Student: The target is an HTH marR-type domain-containing protein from Sulfolobaceae, possibly just one domain of it.

Target sequence: MDYTLSETAQKLLVALLKKDGVTIRELIDLAEVNNTPALRALEELQKYKLIREERETTFPRRRLIYLTDDGKYVATRIKEIMEVLVKNHPPI

Starting binder: MSKAEAFEEALLRVARDMMEKESEERQEIIAMVMHMIYQEGVKNGVPEEAVKKVLERVMKEMEKRS

Modelled complex:
């Protein structure tokens, strides 16, 4: 069975691992992705229950995106492999 | 450590998580991570044959434990 997340969804997860409890706009800025792909990627992440939304209890009662336990697992594994394959190995 | 060796270790870690007694929902998440690691490895020049070899080793380990 082939399970995949889009590249944009992966970027959102890694950004959320750095800082969750953010609005969708803040998340898009943090992940440096385009708005339309980001909205589709959020649907992917919600489908697999990797994120959840919460509304603030105090004004202005913003909608904030958080990682679930599964989301933290996935984001952590993605970050680790990126660090091993890309960031920790010198280019030519 | 080479890219292939580092990738292999990362994939084996996730594969061992798959061997744990987890819910079906969690097992699906672990399988998704394995596929994403595979795709990232290929994207960064890890030979597909090396990835498939690791997956075959994982499947054999699962058979031994079942």
């Amino acid at each position: 069975m082939d399970y995949t997340l889009s590249e944009t969804a992966q970027k959102l997860l890694v950004a959320l691992l750095k800082k969750d409890g953010v609005t969708i706009r803040e998340l898009i800025d943090l992940a440096e992705v385009n708005n339309t792909p980001a909205l589709r990627a959020l649907e992917e992440l919600q489908k697999y229950k990797l994120i959840r939304e919460e509304r603030e209890t105090t004004f202005p009662r913003r909608r904030l995106i958080y990682l679930t336990d599964d989301g933290k697992y996935v984001a952590t594994r993605i970050k680790e492999i990126m660090e091993v394959l890309v960031k920790n190995h010198p280019p030519i | 450590m080479s890219k292939a060796e580092a990738f292999e270790e990362a994939l084996l870690r996730v594969a061992r998580d798959m061997m744990e007694k987890e819910s079906e929902e969690r097992q699906e998440i672990i399988a998704m991570v394995m596929h994403m690691i595979y795709q990232e490895g290929v994207k960064n020049g890890v030979p597909e044959e090396a990835v498939k070899k690791v997956l075959e080793r994982v499947m054999k380990e699962m058979e031994k434990r079942s």

Every structure and binding verdict here comes from computation, not experiment. What happens in the first round, with A6W+E40L in the binder?

Tutor: The pair is predicted to weaken binding. In helix 1, Trp6 keeps alanine's contact with the target's Val84 and adds Ile81. In helix 2, Leu40 also settles against Ile81, which glutamate only grazed. However, the binder's Lys3 loses the target's Leu85. Extra hydrophobic contact is evidently no guarantee, and the starting design remains the running best.

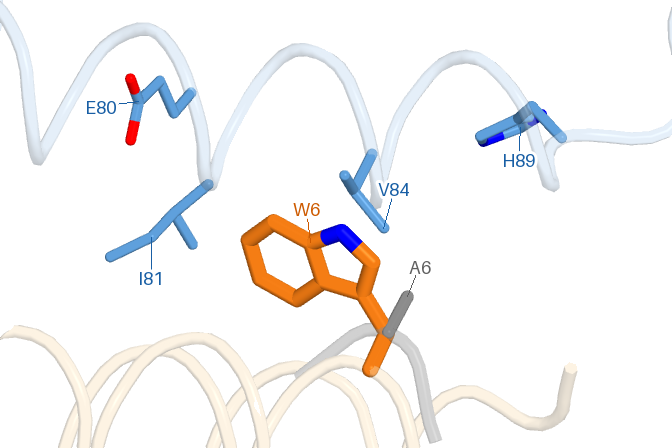
A6W, with the old side chain gray, the new one orange, and target residues Glu80, Ile81, Val84 and His89 blue. Dashes in these pictures mark polar contacts in a single prediction; the description keeps to bonds found in a majority of the models.

Student: What about E40K+K43R, both in helix 2?

Tutor: This is expected to enhance affinity, and it becomes the running best. Lys40 hydrogen-bonds to the target's Gln10 and rests against Ile81, while Arg43 turns lysine's faint contact with the target's Glu7 into a salt bridge. The binder's Lys3 lets go of His89. Replacing an acid with a base near Glu7 plausibly helps, though neither substitution is tested alone.

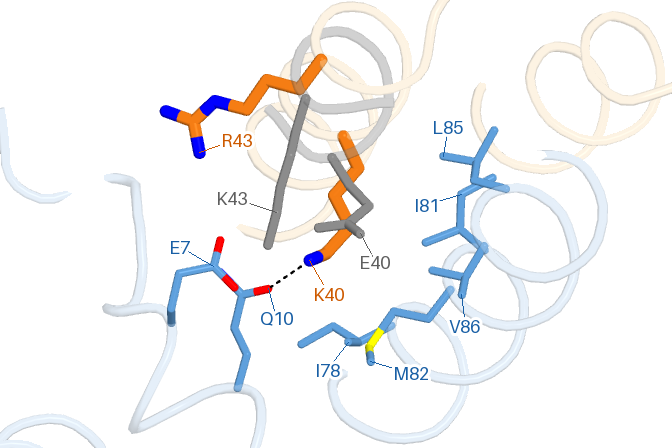
E40K+K43R, with target residues including Glu7, Gln10 and Ile81.

Student: How does A31W+V46S fare?

Tutor: It is strongly disfavored by the calculation, which yields no reliable binding arrangement. Ala31 in helix 2 had no consistent target contact, and Val46, in a loop, only brushed the target's Leu85, so the contacts don't explain this. Added bulk or a lost hydrophobic side chain might disturb the binder itself.

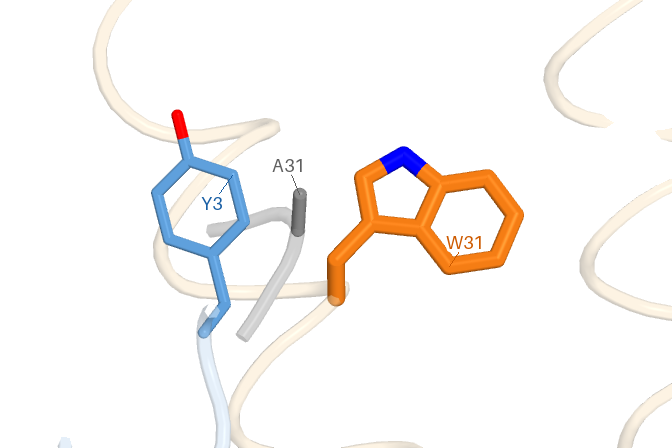
A31W, shown with the target's Tyr3.

Student: And F7L+N44Y?

Tutor: These are predicted to stabilize the complex, and both join the running best. Leu7, like the phenylalanine before it, hardly reaches the target's Ile81. The visible change is in helix 2, where Asn44 met only Leu85 but Tyr44 spreads across the target's Met82, Leu85 and Val86. A broad ring suits that hydrophobic patch, although Leu7 may contribute too. The binder's Gln39 also gains a hydrogen bond to the target's Thr4.

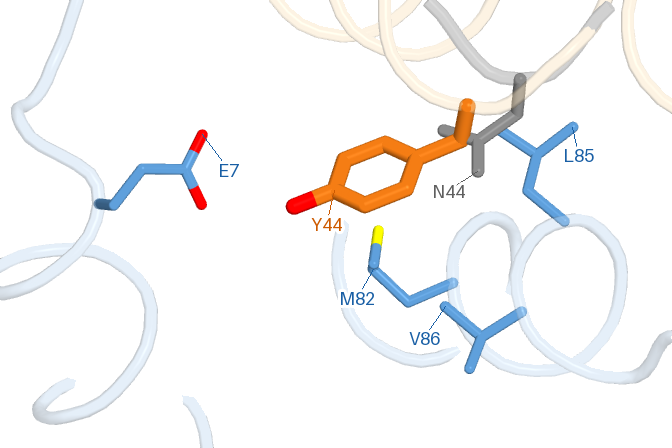
N44Y, with target residues Glu7, Met82, Leu85 and Val86.

Student: What does K3R+M36N do?

Tutor: It is predicted to weaken binding severely, and the binder cannot be placed with confidence. Lys3 lay against the target's Leu85 and hydrogen-bonded to its backbone. Met36, midway along helix 2, nestled among the target's Thr4, Leu5, Gln10 and Ile78. Short, polar asparagine seems a poor match for that largely nonpolar site, but Arg3 could share the responsibility.

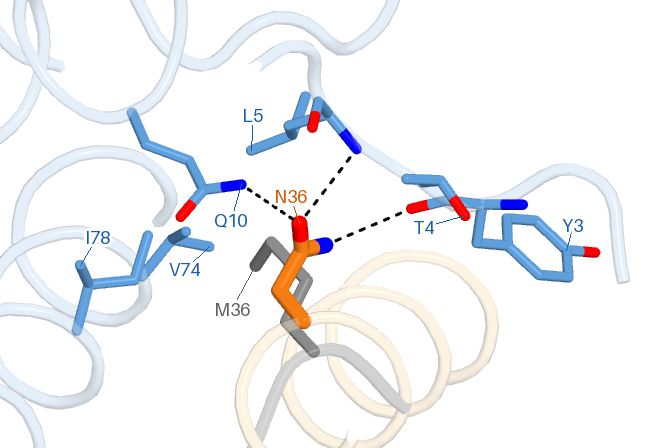
M36N, with target residues including Thr4, Leu5, Gln10 and Ile78.

Student: What comes of D17E+R43K+Y44H?

Tutor: That variant is predicted to bind much more weakly. Glu17 preserves aspartate's hydrogen bond and contact with the target's Tyr73, and Lys43 still pairs with Glu7. His44 keeps the target's Met82 and Leu85 but misses Val86, and the binder's Gln39 loses its hydrogen bond. The smaller, more polar ring may cover the patch less well, and contacts gained by the binder's Ile29, Met32 and His35 do not compensate.

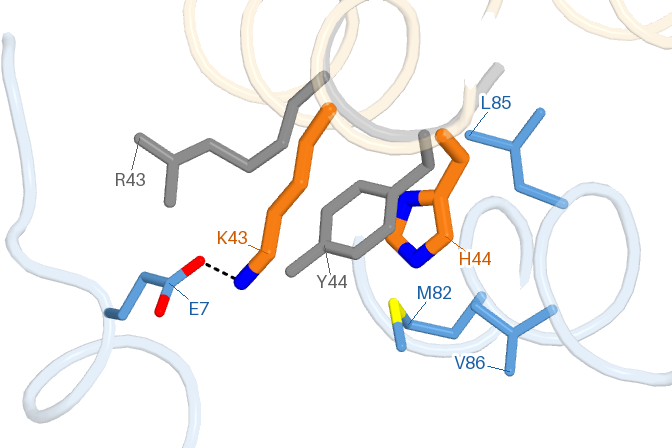
Y44H and R43K, with target residues Glu7, Met82, Leu85 and Val86.

Student: How about M32Q+Y44F?

Tutor: The calculation heavily disfavors it and finds no dependable complex. Met32 in helix 2 fitted against the target's Tyr3, Leu5 and Tyr48, and glutamine would bring a polar amide into that hydrophobic cluster. Phe44 removes only a hydroxyl, so Gln32 is the likelier cause, though the two are not separated.

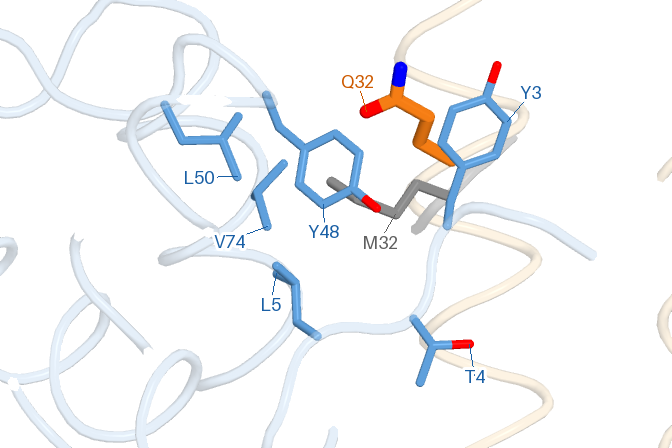
M32Q, with target residues including Tyr3, Leu5 and Tyr48.

Student: What is the outcome for I29F+R43Q?

Tutor: Affinity is expected to fall sharply. In helix 2, Phe29 extends isoleucine's contact with the target's Asp70 to Leu50 and Val74, but neutral Gln43 cannot keep the salt bridge to Glu7. The binder's Arg26 also leaves the target's Tyr73, and the Gln39 hydrogen bond goes. Both the lost charge and a ring that displaces its neighbors are plausible causes.

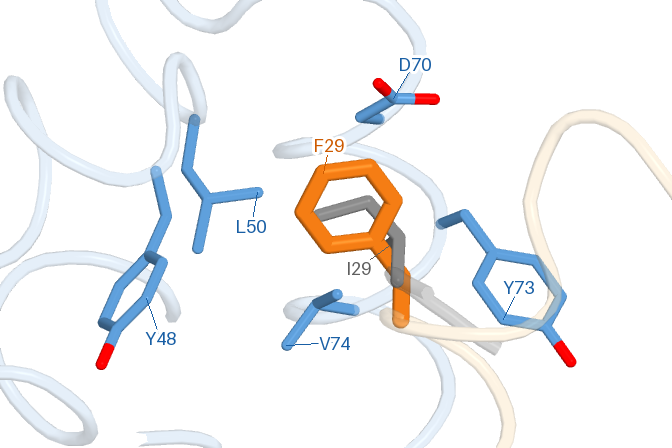
I29F, with target residues including Leu50, Asp70, Tyr73 and Val74.

Student: And R13Q+I30V?

Tutor: This is predicted to destabilize the complex. Arg13 in helix 1 formed a salt bridge with the target's Glu80 and lay along Arg77, despite their like charges. Gln13 makes no lasting contact, while Val30 still meets the target's Tyr73, as isoleucine did. The salt bridge may be worth more than relief from the repulsion.

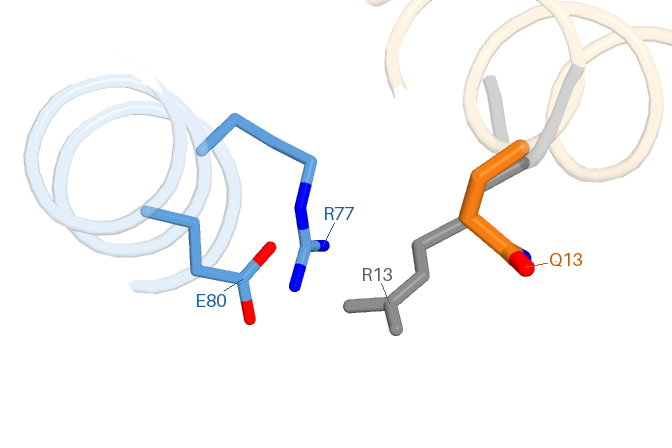
R13Q, with the target's Arg77 and Glu80.

Student: What happens with A6E+E28Y?

Tutor: Binding is predicted to weaken greatly. Tyr28 in helix 2 leans on the target's Tyr3, which glutamate scarcely reached, and hydrogen-bonds to the backbone of Tyr48. But Glu6 abandons alanine's contact with the target's Val84 and only skims Asn88, while the binder's Met36 loses Leu5. A charge probably fits poorly beside Val84, though Tyr28 may also shift the binder.

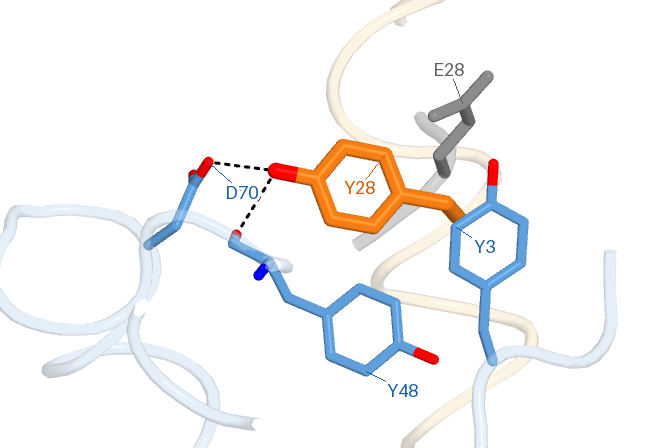
E28Y, with target residues Tyr3, Tyr48 and Asp70.

Student: What about L7I+E28Q+M32F?

Tutor: The combination is strongly disfavored by the calculation. Ile7 sits more firmly on the target's Ile81, and Gln28 remains marginal at Tyr3. Phe32 keeps the target's Tyr3 and Leu5 but trades Tyr48 for Thr4 and Val74. Meanwhile, the binder's Met36 loses Leu5 and its Ile37 loses Ile81. A rigid ring may prop helix 2 away where flexible methionine lets it settle.

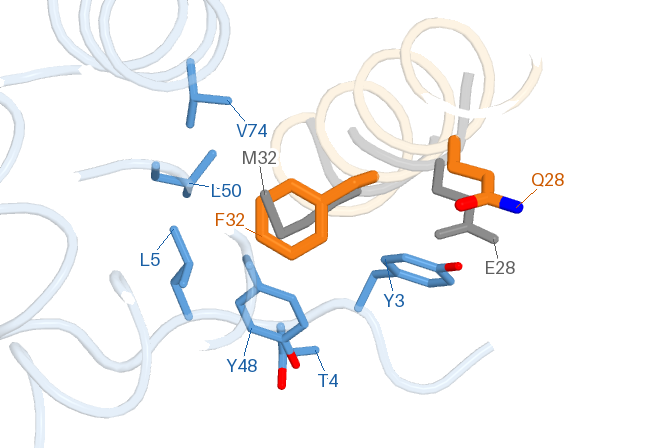
M32F and E28Q, with target residues including Tyr3, Leu5, Tyr48 and Val74.

Student: How does L7F+I37V+K40T turn out?

Tutor: It is expected to reduce affinity drastically, with no trustworthy model of the complex. In the running best, Ile37 touches the target's Ile81, while Lys40 forms a salt bridge with Glu7, hydrogen-bonds to Gln10 and lies against Met82. Both replacements are shorter, and threonine has no charge. Phe7 merely restores a residue that earlier designs tolerated, so suspicion falls on the helix 2 substitutions.

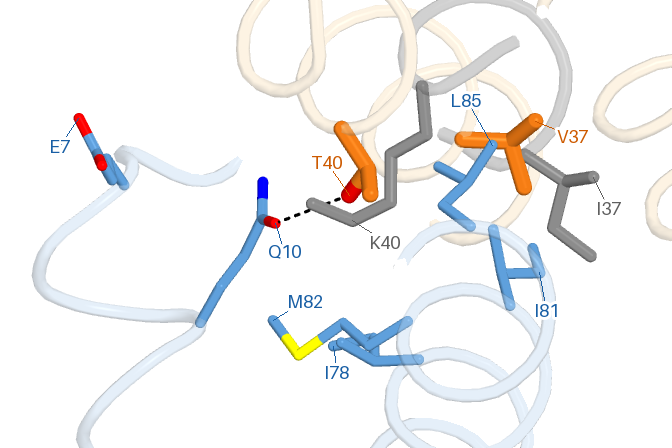
K40T and I37V, with target residues including Glu7, Gln10, Ile81 and Met82.

Student: And K40T+Y44T?

Tutor: This design is predicted to bind more weakly. Thr40 touches the target's Ile81 and Leu85 but loses lysine's links to Glu7 and Gln10. Thr44 retains only Leu85 of the patch that tyrosine covered. The binder's Glu25 gains a salt bridge to the target's Lys49, yet also approaches the like-charged Asp70. A complex is still modelled, so Thr40 alone probably doesn't account for the previous round's collapse.

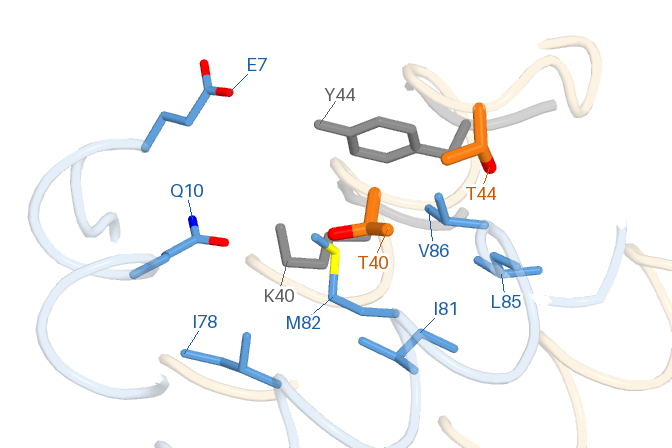
K40T+Y44T, with target residues including Glu7, Gln10, Met82, Leu85 and Val86.

Student: What does H35I+M36R do?

Tutor: It is predicted to destabilize the complex severely, leaving no convincing placement. Isoleucine's side chain cannot reproduce the hydrogen bond from His35 to the target's Thr4, and Arg36 would push a charge toward the target's Leu5 and Ile78. As with Asn36, the result suggests that this site prefers a nonpolar residue, though both came with another substitution.

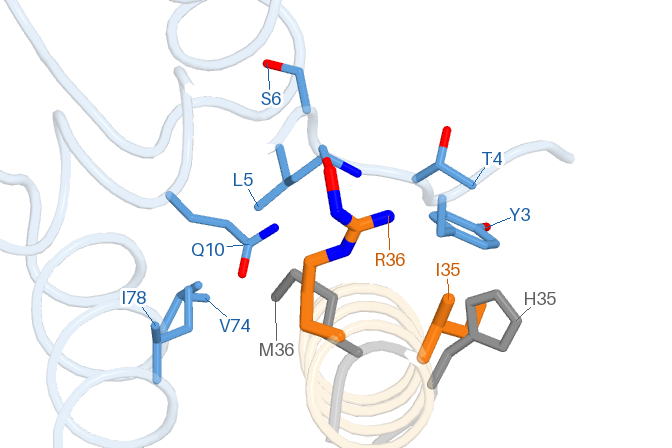
M36R and H35I, with target residues including Thr4, Leu5, Gln10 and Ile78.

Student: How about E28L+H35K+M36I?

Tutor: These are predicted to strengthen binding, and all three enter the running best. Leu28 gives the target's Tyr3 a hydrophobic partner. Lys35 exchanges histidine's bond to Thr4 for a salt bridge with the target's Asp2 and a hydrogen bond to the backbone of Tyr3. Ile36 gives up Thr4 but holds Leu5, Gln10 and Ile78. The binder's Ile29 also reaches Tyr3, so together they appear to secure the target's N-terminus. The Gln39 hydrogen bond disappears here too, suggesting it is dispensable.

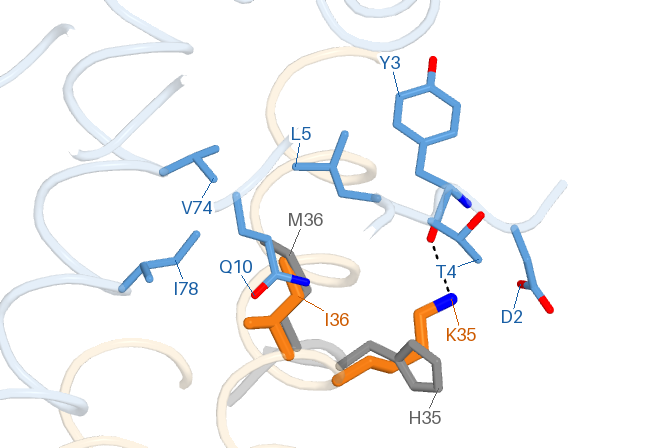
M36I and H35K, with target residues including Asp2, Tyr3, Leu5 and Ile78.

Student: What follows from V14I+K35Q?

Tutor: Affinity is expected to drop steeply. Ile14 in helix 1 touches the target's Arg77 just as valine did. Gln35, however, loses both the salt bridge to Asp2 and the backbone hydrogen bond, and the binder's Ile29 slips off Tyr3. That points to lysine's charge and reach, without ruling out crowding by Ile14.

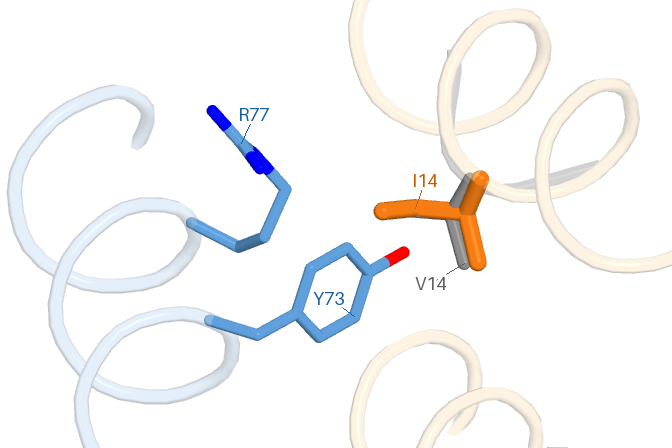
V14I, with the target's Tyr73 and Arg77.

Student: And D17G+R43H?

Tutor: The calculation strongly disfavors this pair. Gly17 loses aspartate's hydrogen bond to the target's Tyr73 and nearly all contact with it, and glycine tends to loosen helices. Arg43 was by now only brushing the target's Glu7, and His43 has no steady partner. The binder's Lys3 and Ala6 also leave the target's Leu85 and Val84, suggesting that helix 1 shifts.

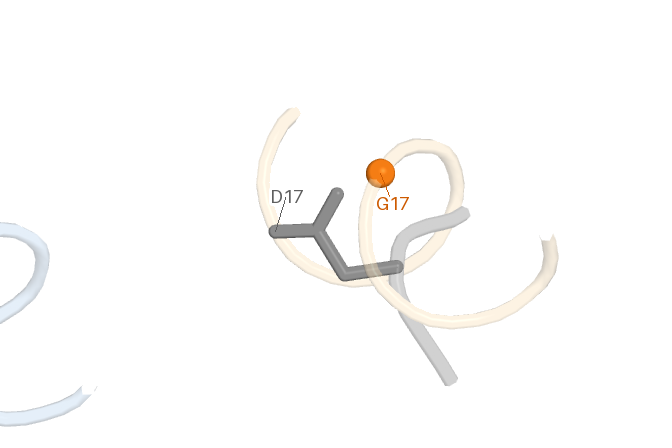
D17G, with the old binder laid onto the new pose and no target residue near enough to draw.

Student: Which design is best overall, and what does this target want?

Tutor: The best carries F7L+E28L+H35K+M36I+E40K+K43R+N44Y. It has a confidently modelled interface and is predicted to bind much more tightly than the start.

Final binder: MSKAEALEEALLRVARDMMEKESEERQLIIAMVMKIIYQKGVRYGVPEEAVKKVLERVMKEMEKRS

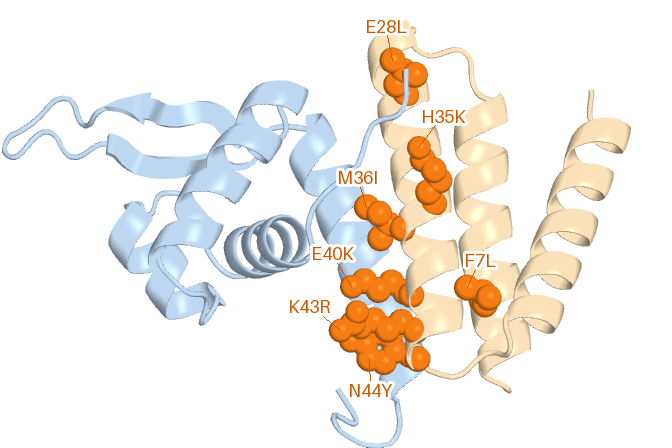
The whole final complex, with the target pale blue, the binder pale orange and side chains that differ from the start as orange spheres.

Tutor: Since substitutions always come in groups, individual preferences are inferences. The predictions favor a hydrophobic stripe along binder helix 2: Leu28, Ile29 and flexible Met32 around the target's Tyr3, Ile30 and Val33 at Tyr73, isoleucine or methionine at position 36 against Leu5 and Ile78, and Ile37 at Ile81. At position 44, they favor tyrosine covering Met82, Leu85 and Val86.

Around that stripe, they favor long, positive binder side chains facing the target's acids: Lys35 at Asp2, Lys40 and perhaps Arg43 at Glu7, Arg26 at Asp70 and Arg13 at Glu80. Helix 1 also supplies Asp17 to hydrogen-bond with Tyr73 and a small Ala6 beside Val84.

The predictions argue against polar residues at binder positions 32 and 36, shorter side chains at 40 and 44, glycine at 17 and neutralizing the salt-bridging residues. Aromatic rings at 6, 28, 29, 31 or 32 appear only in disfavored designs, even where they add contacts, so fit seems to matter more than bulk.